Researcher: The target is a bacterial GCN5-like N-acetyltransferase: MPDMLVKLYDLPDNGALLERLRGEGITVKRAMTGDKQAIVDFVGHHFTDSWRNECETAFSPLPVHCYIAVKEGSVIGFACHDVVMKNFFGPTGVLDDYRGLGIGKALLLECLSAMRQNGYGYAIIGWVEDALPFYEKCVGAIAIPDSFPGVFRDMIKLG

The starting antibody Fv, numbered sequentially along each chain, is: VH: QVQLQQPGAELVKPGASVKLSCKASGYNITRGYMNWVKQRPGQGLEWIGNIDPEYDYTHYNEKFKNKATLTVDTSSSTAYMQLSSLTSDDSAVYYCANGPHTFTYWGQGTLVTVSA VL: DIVMTQAAPSVPVTPGESVSISCRSSKSLLSYRSPIRFYWFLQRPGQSPQLLIYRVSRRYSGVPDRFSGSGSGTAFTLRISRVEAEDVGVYYCLQKDNGIATFGAGTKLELK

Modelled complex:
Amino acid sequence: MPDMLVKLYDLPDNGALLERLRGEGITVKRAMTGDKQAIVDFVGHHFTDSWRNECETAFSPLPVHCYIAVKEGSVIGFACHDVVMKNFFGPTGVLDDYRGLGIGKALLLECLSAMRQNGYGYAIIGWVEDALPFYEKCVGAIAIPDSFPGVFRDMIKLG
Amino acid sequence: QVQLQQPGAELVKPGASVKLSCKASGYNITRGYMNWVKQRPGQGLEWIGNIDPEYDYTHYNEKFKNKATLTVDTSSSTAYMQLSSLTSDDSAVYYCANGPHTFTYWGQGTLVTVSA
Amino acid sequence: DIVMTQAAPSVPVTPGESVSISCRSSKSLLSYRSPIRFYWFLQRPGQSPQLLIYRVSRRYSGVPDRFSGSGSGTAFTLRISRVEAEDVGVYYCLQKDNGIATFGAGTKLELK
């Protein structure tokens, strides 16, 4: 499973998707620092401790490097940027009950747009696993040859 | 009221093909992978493959990649598995499974009998 | 391919006893960037499989709290406290890695 490269200058527009989600009662927005503990706990409860650690890091910089999807006052999805490493997108996740609505794509595009505004020309999506078709279809991501385990080989769990 | 509806039985001849259906109701079929599982009489469960209904992307158990073909019709909320070149080894119950934790909802299974 | 081994093909129990069912993977199920996709299922005689546990230890809605899952790496366990007659059936583990899933061979829970 490769890491993937995104050309930030070719990002599709996110406006129509965000408007449609808002019509379904779903708001996608940058996280505010006051909501840190609620968001970090959401990630740890529904996903992994590794992603909890990375998500928590998103609240150190200003502006915050985390976007969330919210419905009826509850977090239902999240995405981070520049927390795994500089120039990386991720982690990201959407509650299973809310998949298939385009929320993952909206979160992805908001993070990538923020990275573009920060001056990046390209972004890296790491540890893709079985999500490769999603990234190819949503943002035209390109597989990086020979990128597994790549930079993640330095994590203590991989050796 | 989530249901995955499968026909109860299919009787087919050796060498033929059969296309099994799995219709979802009360649940958006695009909200997760649709999985297919084989169980021969008196034997265990064997995973065949899955399909992502939104992106039409498939994964197959290597054993089944030349036997099974998975498709989905999101407009009718129906997933399909075609089994080709049937032999007596293909006689089994075939389940579909889908849902928020991937294997939350199960169909009742279709008994495929391959008989001359 | 990852092989899932349930070493005990059957486990006899008396109602009210506690029992553990083991499942081992041929490769460590390490997935630090996403949840570990490991599941337990019960198939009662004549029925479809039903989900008991997902993500190693998370009980599906409606599953009694006497069922619990645990494990990491290559070793996983389903524990059933105070076994009841309705718990009779075959228990399967399953893992999913990079889109590919594999079942264990099953462990039959039988009343003595």
């Amino acid at each position: 499973m490769p890491d993937m490269l995104v050309k930030l200058y070719d990002l599709p527009d996110n406006g129509a998707l965000l408007e449609r989600l808002r019509g379904e009662g779903i708001t996608v927005k940058r996280a505010m620092t006051g909501d840190k503990q609620a968001i970090v706990d959401f990630v740890g409860h529904h996903f992994t401790d590794s992603w909890r650690n990375e998500c928590e890091t998103a609240f150190s910089p200003l502006p915050v490097h985390c976007y969330i999807a919210v419905k009826e006052g509850s977090v239902i999805g999240f995405a981070c940027h520049d927390v795994v490493m500089k120039n990386f997108f991720g982690p990201t996740g959407v509650l299973d009950d809310y998949r298939g609505l385009g929320i993952g794509k909206a979160l992805l595009l908001e993070c990538l747009s923020a990275m573009r505004q920060n001056g990046y020309g390209y972004a890296i999506i790491g540890w893709v696993e079985d999500a490769l078709p999603f990234y190819e279809k949503c943002v035209g991501a390109i597989a990086i040859p020979d990128s597994f385990p790549g930079v993640f080989r330095d994590m203590i769990k991989l050796g | 009221q989530v249901q995955l509806q499968q026909p109860g039985a299919e009787l087919v001849k050796p060498g033929a093909s059969v296309k099994l259906s799995c219709k979802a109701s009360g649940y958006n079929i695009t909200r997760g992978y649709m999985n297919w599982v084989k169980q021969r009489p008196g034997q265990g469960l064997e995973w065949i493959g899955n399909i992502d209904p939104e992106y039409d992307y498939t994964h197959y158990n290597e054993k089944f990649k030349n036997k099974a073909t998975l498709t989905v019709d999101t407009s009718s909320s129906t997933a399909y598995m075609q089994l080709s070149s049937l032999t007596s080894d293909d006689s089994a119950v075939y389940y579909c499974a889908n849902g928020p934790h991937t294997f939350t909802y199960w169909g009742q299974g279709t008994l495929v009998t391959v008989s001359a | 391919d990852i092989v899932m081994t349930q070493a005990a093909p059957s486990v006899p129990v008396t109602p009210g006893e506690s029992v553990s069912i083991s499942c081992r993977s041929s490769k460590s199920l390490l997935s630090y960037r996403s949840p570990i996709r490991f599941y337990w299922f019960l198939q009662r005689p004549g029925q479809s499989p039903q989900l008991l546990i997902y993500r190693v230890s998370r009980r599906y809605s409606g599953v009694p709290d006497r069922f619990s899952g645990s494990g990491s790496g290559t070793a996983f366990t389903l524990r059933i406290s105070r076994v009841e007659a309705e718990d009779v059936g075959v228990y399967y583990c399953l893992q999913k890695d990079n889109g590919i899933a594999t079942f264990g061979a099953g462990t039959k829970l039988e009343l003595k």

Modeller: All structures and effects on binding here are computed predictions, not measurements.

Researcher: The first trial pairs heavy-chain R31->I and Y55->W. R31 hydrogen-bonds to the backbone of target D97 and R99 and rests against R99 and L101, while Y55 lies against target F134 and K137. What happens?

Modeller: The variant is far less likely to bind, by the model, and has no reliable placement on the target. Isoleucine cannot make arginine's side-chain hydrogen bonds, and tryptophan may crowd its site, but either edit could be responsible.

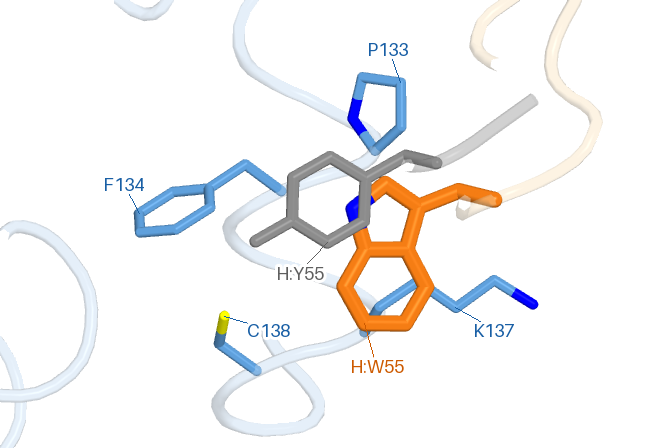
Heavy-chain Y55->W near target P133, F134, K137 and C138, with the old side chain gray, the new one orange and target residues blue. Only one of the repeated predictions is pictured each time, with dashes for its possible hydrogen bonds; only those that persist from model to model count as bonds in the text.

Researcher: What about light-chain D97->L, in CDR-L3? The aspartate has no consistent contact with the target.

Modeller: It scores level with the template, the best design so far, and is not kept. Leucine finds no partner either, which probably explains the indifference, although some contacts shift elsewhere.

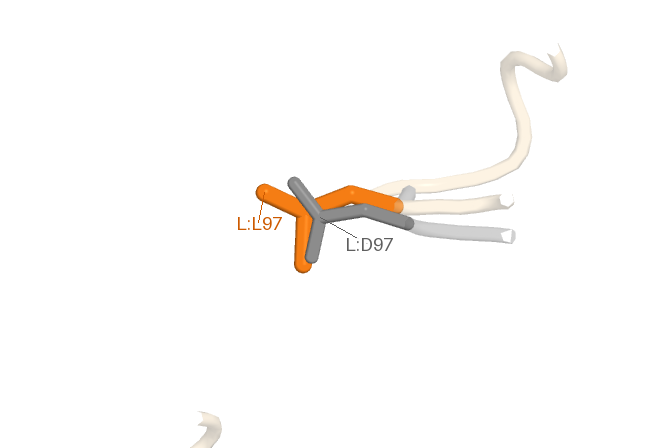
Light-chain D97->L, with no target residue close enough to show.

Researcher: In CDR-L1, light-chain S34 hydrogen-bonds to target E129, and P35 sits against target T48. How do S34->T and P35->I fare together?

Modeller: Predicted binding is about unchanged, so the template stays. Threonine keeps the hydrogen bond and adds packing on E129, but isoleucine only grazes T48, and heavy-chain H101 loses its bond to target D96. Gains and losses may cancel.

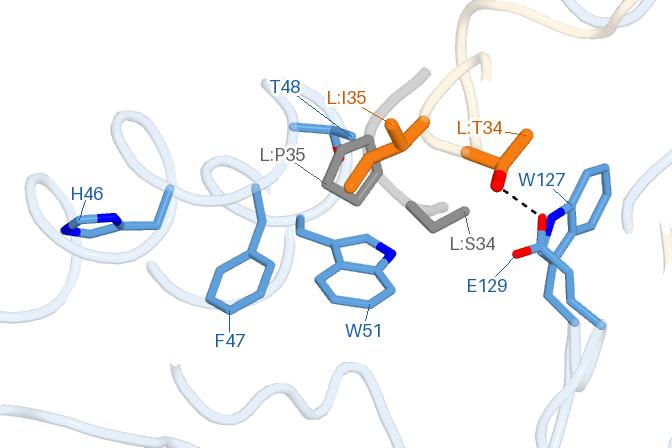
Light-chain S34->T and P35->I near target F47, T48, W127 and E129.

Researcher: Next come heavy-chain E54->L, Y55->A and P100->G with light-chain Y32->W. E54 brushes target G100 and K137, Y55 meets F134 and K137, and P100 leans on D96. Y32 contacts target S50, M155 and K157, its backbone bonding to S50.

Modeller: The set is predicted to impair binding severely, leaving no trustworthy complex. Losing an aromatic ring and loosening CDR-H3 with glycine are plausible costs, but no edit can be singled out.

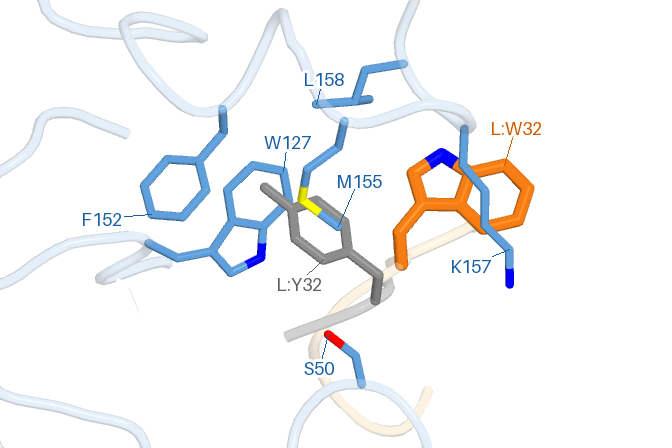
Light-chain Y32->W near target S50, W127, F152, M155 and K157.

Researcher: Take heavy-chain T30->L, R31->Q and T102->D with light-chain N98->D. T30 skims target G100, R31 holds the target's D97 to L101 loop, T102 has no regular partner, and N98 grazes target M1, E129 and D130.

Modeller: This is predicted to improve binding and becomes the template. Q31 keeps the bond to the target D97 backbone, L30 and D102 lightly touch target R99, and D98 stays near target E129 and D130. Heavy-chain N28 gains a bond to the target G100 backbone, though light-chain R37 loses its salt bridge to target E129. Less positive charge near target R99 may help, but the credit belongs to the group.

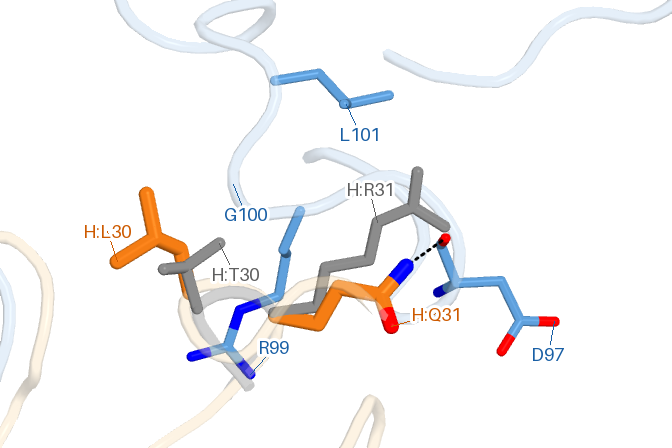
Heavy-chain R31->Q and T30->L beside target D97, R99, G100 and L101.

Researcher: And heavy-chain Q31->Y alone, replacing the glutamine bonded to the target D97 backbone?

Modeller: It is expected to hurt badly, and the model cannot settle on a bound arrangement. Arginine and glutamine both reach that backbone, so the site seems to suit a flexible hydrogen-bond donor better than a rigid ring.

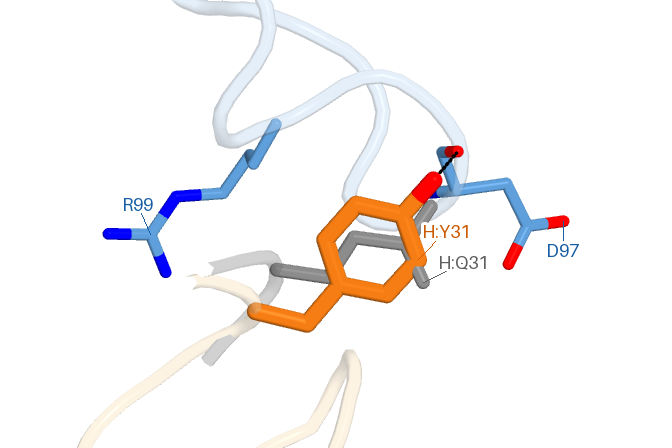
Heavy-chain Q31->Y beside target D97 and R99.

Researcher: Heavy-chain Y33, in CDR-H1, makes only glancing contact with target D130. What does Y33->W do?

Modeller: It scores alongside the template and is set aside. Tryptophan just reaches target R99 and D130. A larger neutral ring apparently offers the carboxylate nothing more.

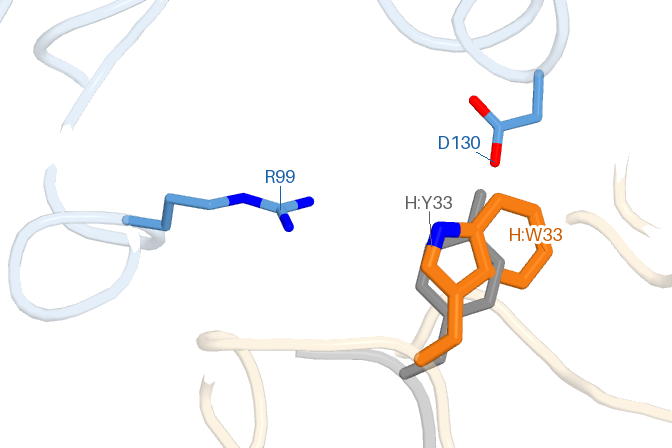
Heavy-chain Y33->W near target R99 and D130.

Researcher: What about heavy-chain Y33->R with H101->R? Y33 brushes target D130, and H101, in CDR-H3, both touches and hydrogen-bonds to target D96.

Modeller: The pair is predicted to boost binding, and both edits enter the template. R33 forms a salt bridge with D130 and bonds to its backbone, while R101 lies against D96 and forms a salt bridge there. Long, positive side chains probably complement these acidic loops, though this trial cannot divide the credit.

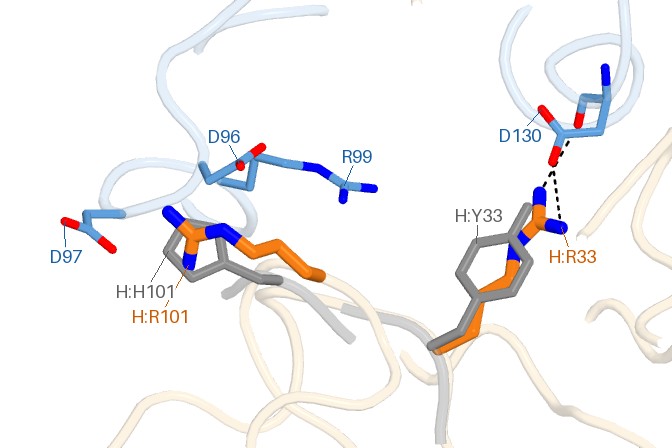
Heavy-chain H101->R and Y33->R with target D96, D97, R99 and D130.

Researcher: Heavy-chain E54, in CDR-H2, has just a faint contact with target G100. How does E54->T do?

Modeller: It scores below the template and is dropped. Threonine makes no lasting target contact. Glutamate's reach or charge may matter, but so faint a contact hardly explains the loss.

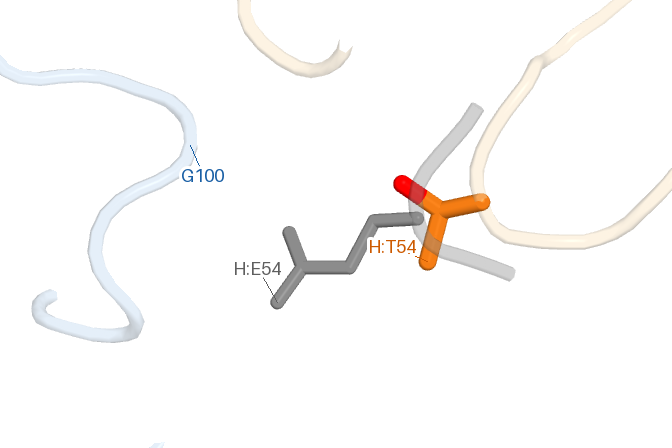
Heavy-chain E54->T near target G100.

Researcher: Heavy-chain Y57 rests on target P133. What follows from Y57->F?

Modeller: The design is more likely to bind, by the model, and takes over as template. The ring still rests on P133, suggesting that this nonpolar contact needs no hydroxyl. Elsewhere, light-chain R33 and P35 gain packing on target W51 and F47, and a bond to the target D130 backbone passes from heavy-chain R33 to light-chain D98. The gain may come from this resettling.

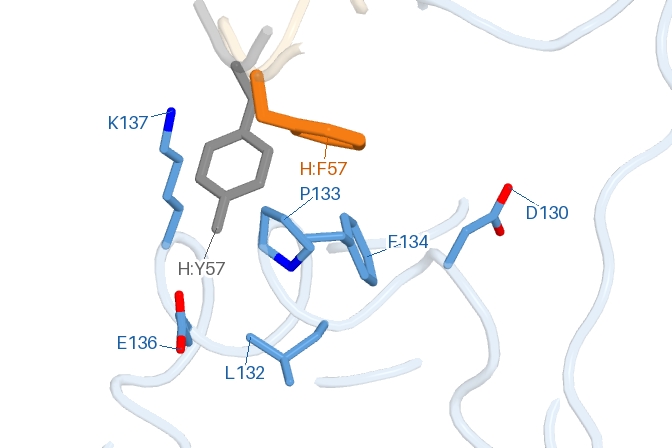
Heavy-chain Y57->F beside target P133, F134 and K137.

Researcher: Light-chain S34->T and P35->I come up on this template. S34 bonds to target E129, and P35 now contacts target F47 and T48.

Modeller: Here they are expected to help, and both are kept. T34 bonds to target W127 and E129 and presses against E129, while I35 settles on F47. Light-chain R33 gains contacts with target S50 and M155. These branched side chains may fill the site better. Since the same pair was neutral earlier, its value seems to depend on the rest of the interface.

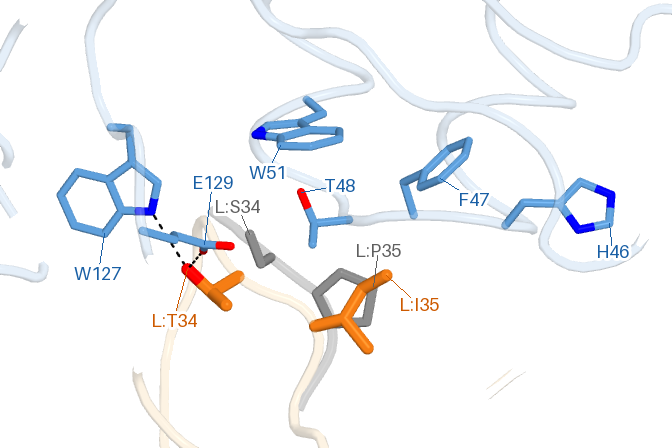
Light-chain S34->T and P35->I among target F47, T48, W51, W127 and E129.

Researcher: What of light-chain F38->L, a CDR-L1 position without a persistent target contact?

Modeller: The prediction hardly moves, and the template stands. Leucine also stays clear of the target, so a smaller hydrophobic residue seems tolerable here.

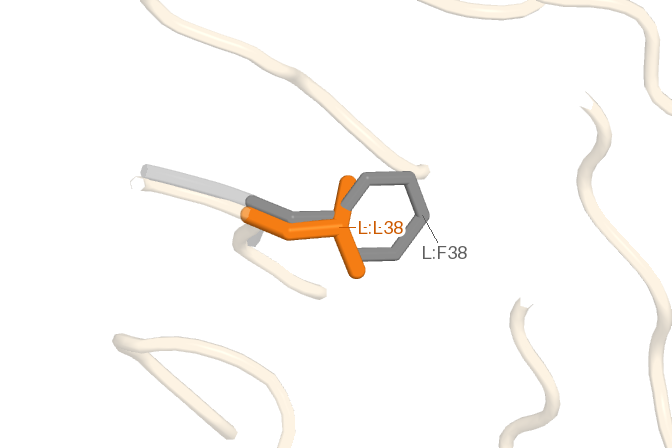
Light-chain F38->L, with no target residue near enough to draw.

Researcher: Consider heavy-chain Q31->Y and E54->S with light-chain T34->I and G99->R. Q31 bonds to the target D97 backbone, and E54 now lies against target G100. T34 bonds to target W127 and E129, and the G99 backbone to target D130.

Modeller: Together they are predicted to diminish binding sharply, with no credible docking. Q31->Y did that alone and could suffice here. Isoleucine also lacks T34's hydroxyl, but the other edits cannot be judged separately.

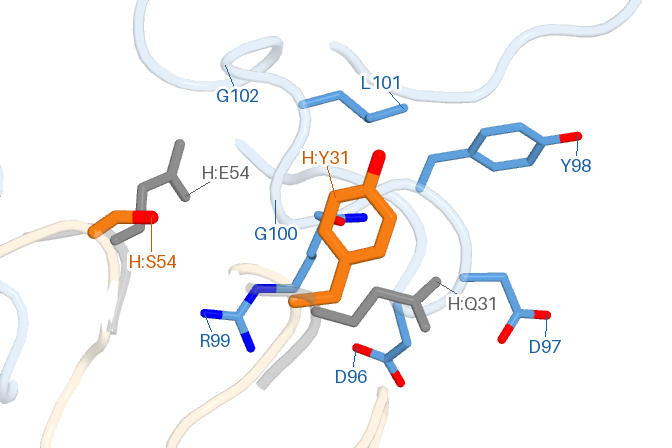
Heavy-chain Q31->Y and E54->S, overlaid on the template's pose, near target D96 to G102.

Researcher: Heavy-chain R33->Y returns the starting residue to a position that has a salt bridge with target D130. What is the result?

Modeller: It scores far below the template. Tyrosine only skims D130, and the light-chain bonds from T34 to target W127 and from G99 to target D130 disappear. This isolates the arginine's value and suggests that its salt bridge also steadies neighbouring contacts.

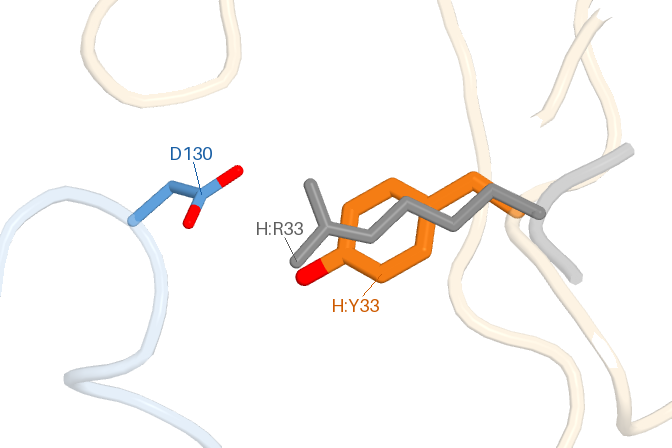
Heavy-chain R33->Y beside target D130.

Researcher: Now heavy-chain P100->I and R101->I join light-chain R33->Y and D98->G. P100 touches target D96, and R101 forms salt bridges with target D96 and D97. Light-chain R33 nestles among target W51, W127, F152 and M155, bonds to S50 and pairs with E54. D98 brushes target E129 and D130.

Modeller: This variant is much less likely to bind, by the model. I100 still touches D96 and G98 remains peripheral, but I101 loses hold of the target. Y33 keeps much of the packing, with only a hydrogen bond to target E54. Light-chain R55 also releases the target H46 and F47 backbone. The lost salt bridges are a likely cause, though no edit is isolated.

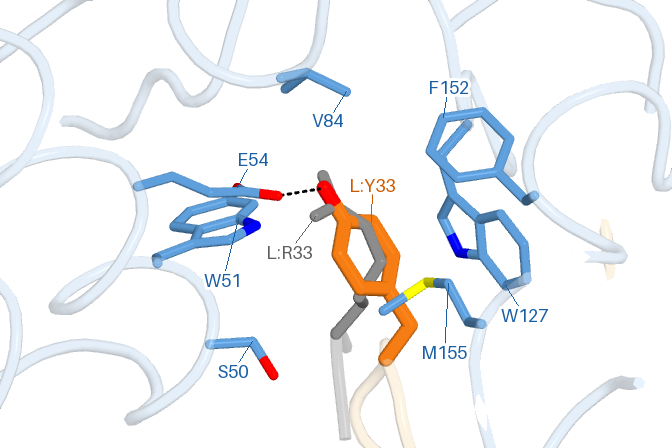
Light-chain R33->Y among target S50, W51, E54, W127, F152 and M155.

Researcher: Which design is best overall?

Modeller: The template from trial 11 scores far above the start and has a confidently predicted interface. It carries heavy-chain T30->L, R31->Q, Y33->R, Y57->F, H101->R and T102->D, with light-chain S34->T, P35->I and N98->D: VH: QVQLQQPGAELVKPGASVKLSCKASGYNILQGRMNWVKQRPGQGLEWIGNIDPEYDFTHYNEKFKNKATLTVDTSSSTAYMQLSSLTSDDSAVYYCANGPRDFTYWGQGTLVTVSA VL: DIVMTQAAPSVPVTPGESVSISCRSSKSLLSYRTIIRFYWFLQRPGQSPQLLIYRVSRRYSGVPDRFSGSGSGTAFTLRISRVEAEDVGVYYCLQKDDGIATFGAGTKLELK

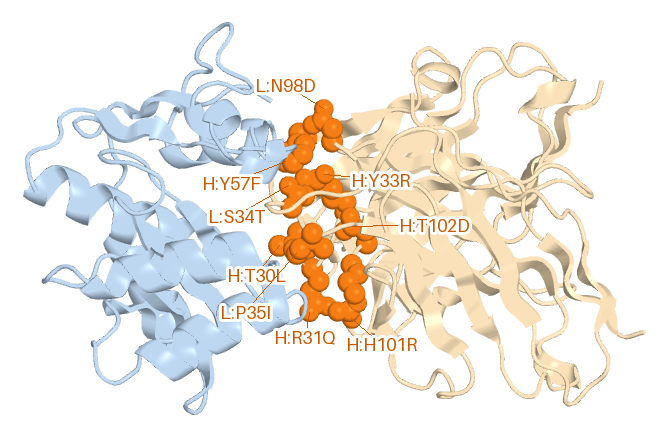
The final complex, with the target pale blue, the binder pale orange and side chains that differ from the start as orange spheres.

Researcher: What does this target want from a binder?

Modeller: The predictions favor arginines facing its acidic residues. The clearest case is heavy-chain R33 at target D130. Heavy-chain R101 at target D96 and D97, and light-chain R33 at target E54, fit the pattern but are only varied in groups.

They also favor hydrogen-bond donors: heavy-chain Q31 for the target D97 backbone, and light-chain T34 for target W127 and E129. Light-chain R55 and R58, never varied, hold the backbone of target H45 to F47. Nonpolar patches suit rings or branched side chains, with heavy-chain F57 on target P133, heavy-chain Y55 on target F134 and C138, and light-chain I35 on target F47.

The predictions argue against tyrosine at heavy-chain 31, shortening heavy-chain E54 to threonine, and trading the salt-bridging arginines for neutral residues. Edits at light-chain 97 and 38, which lack steady target contact, offer little.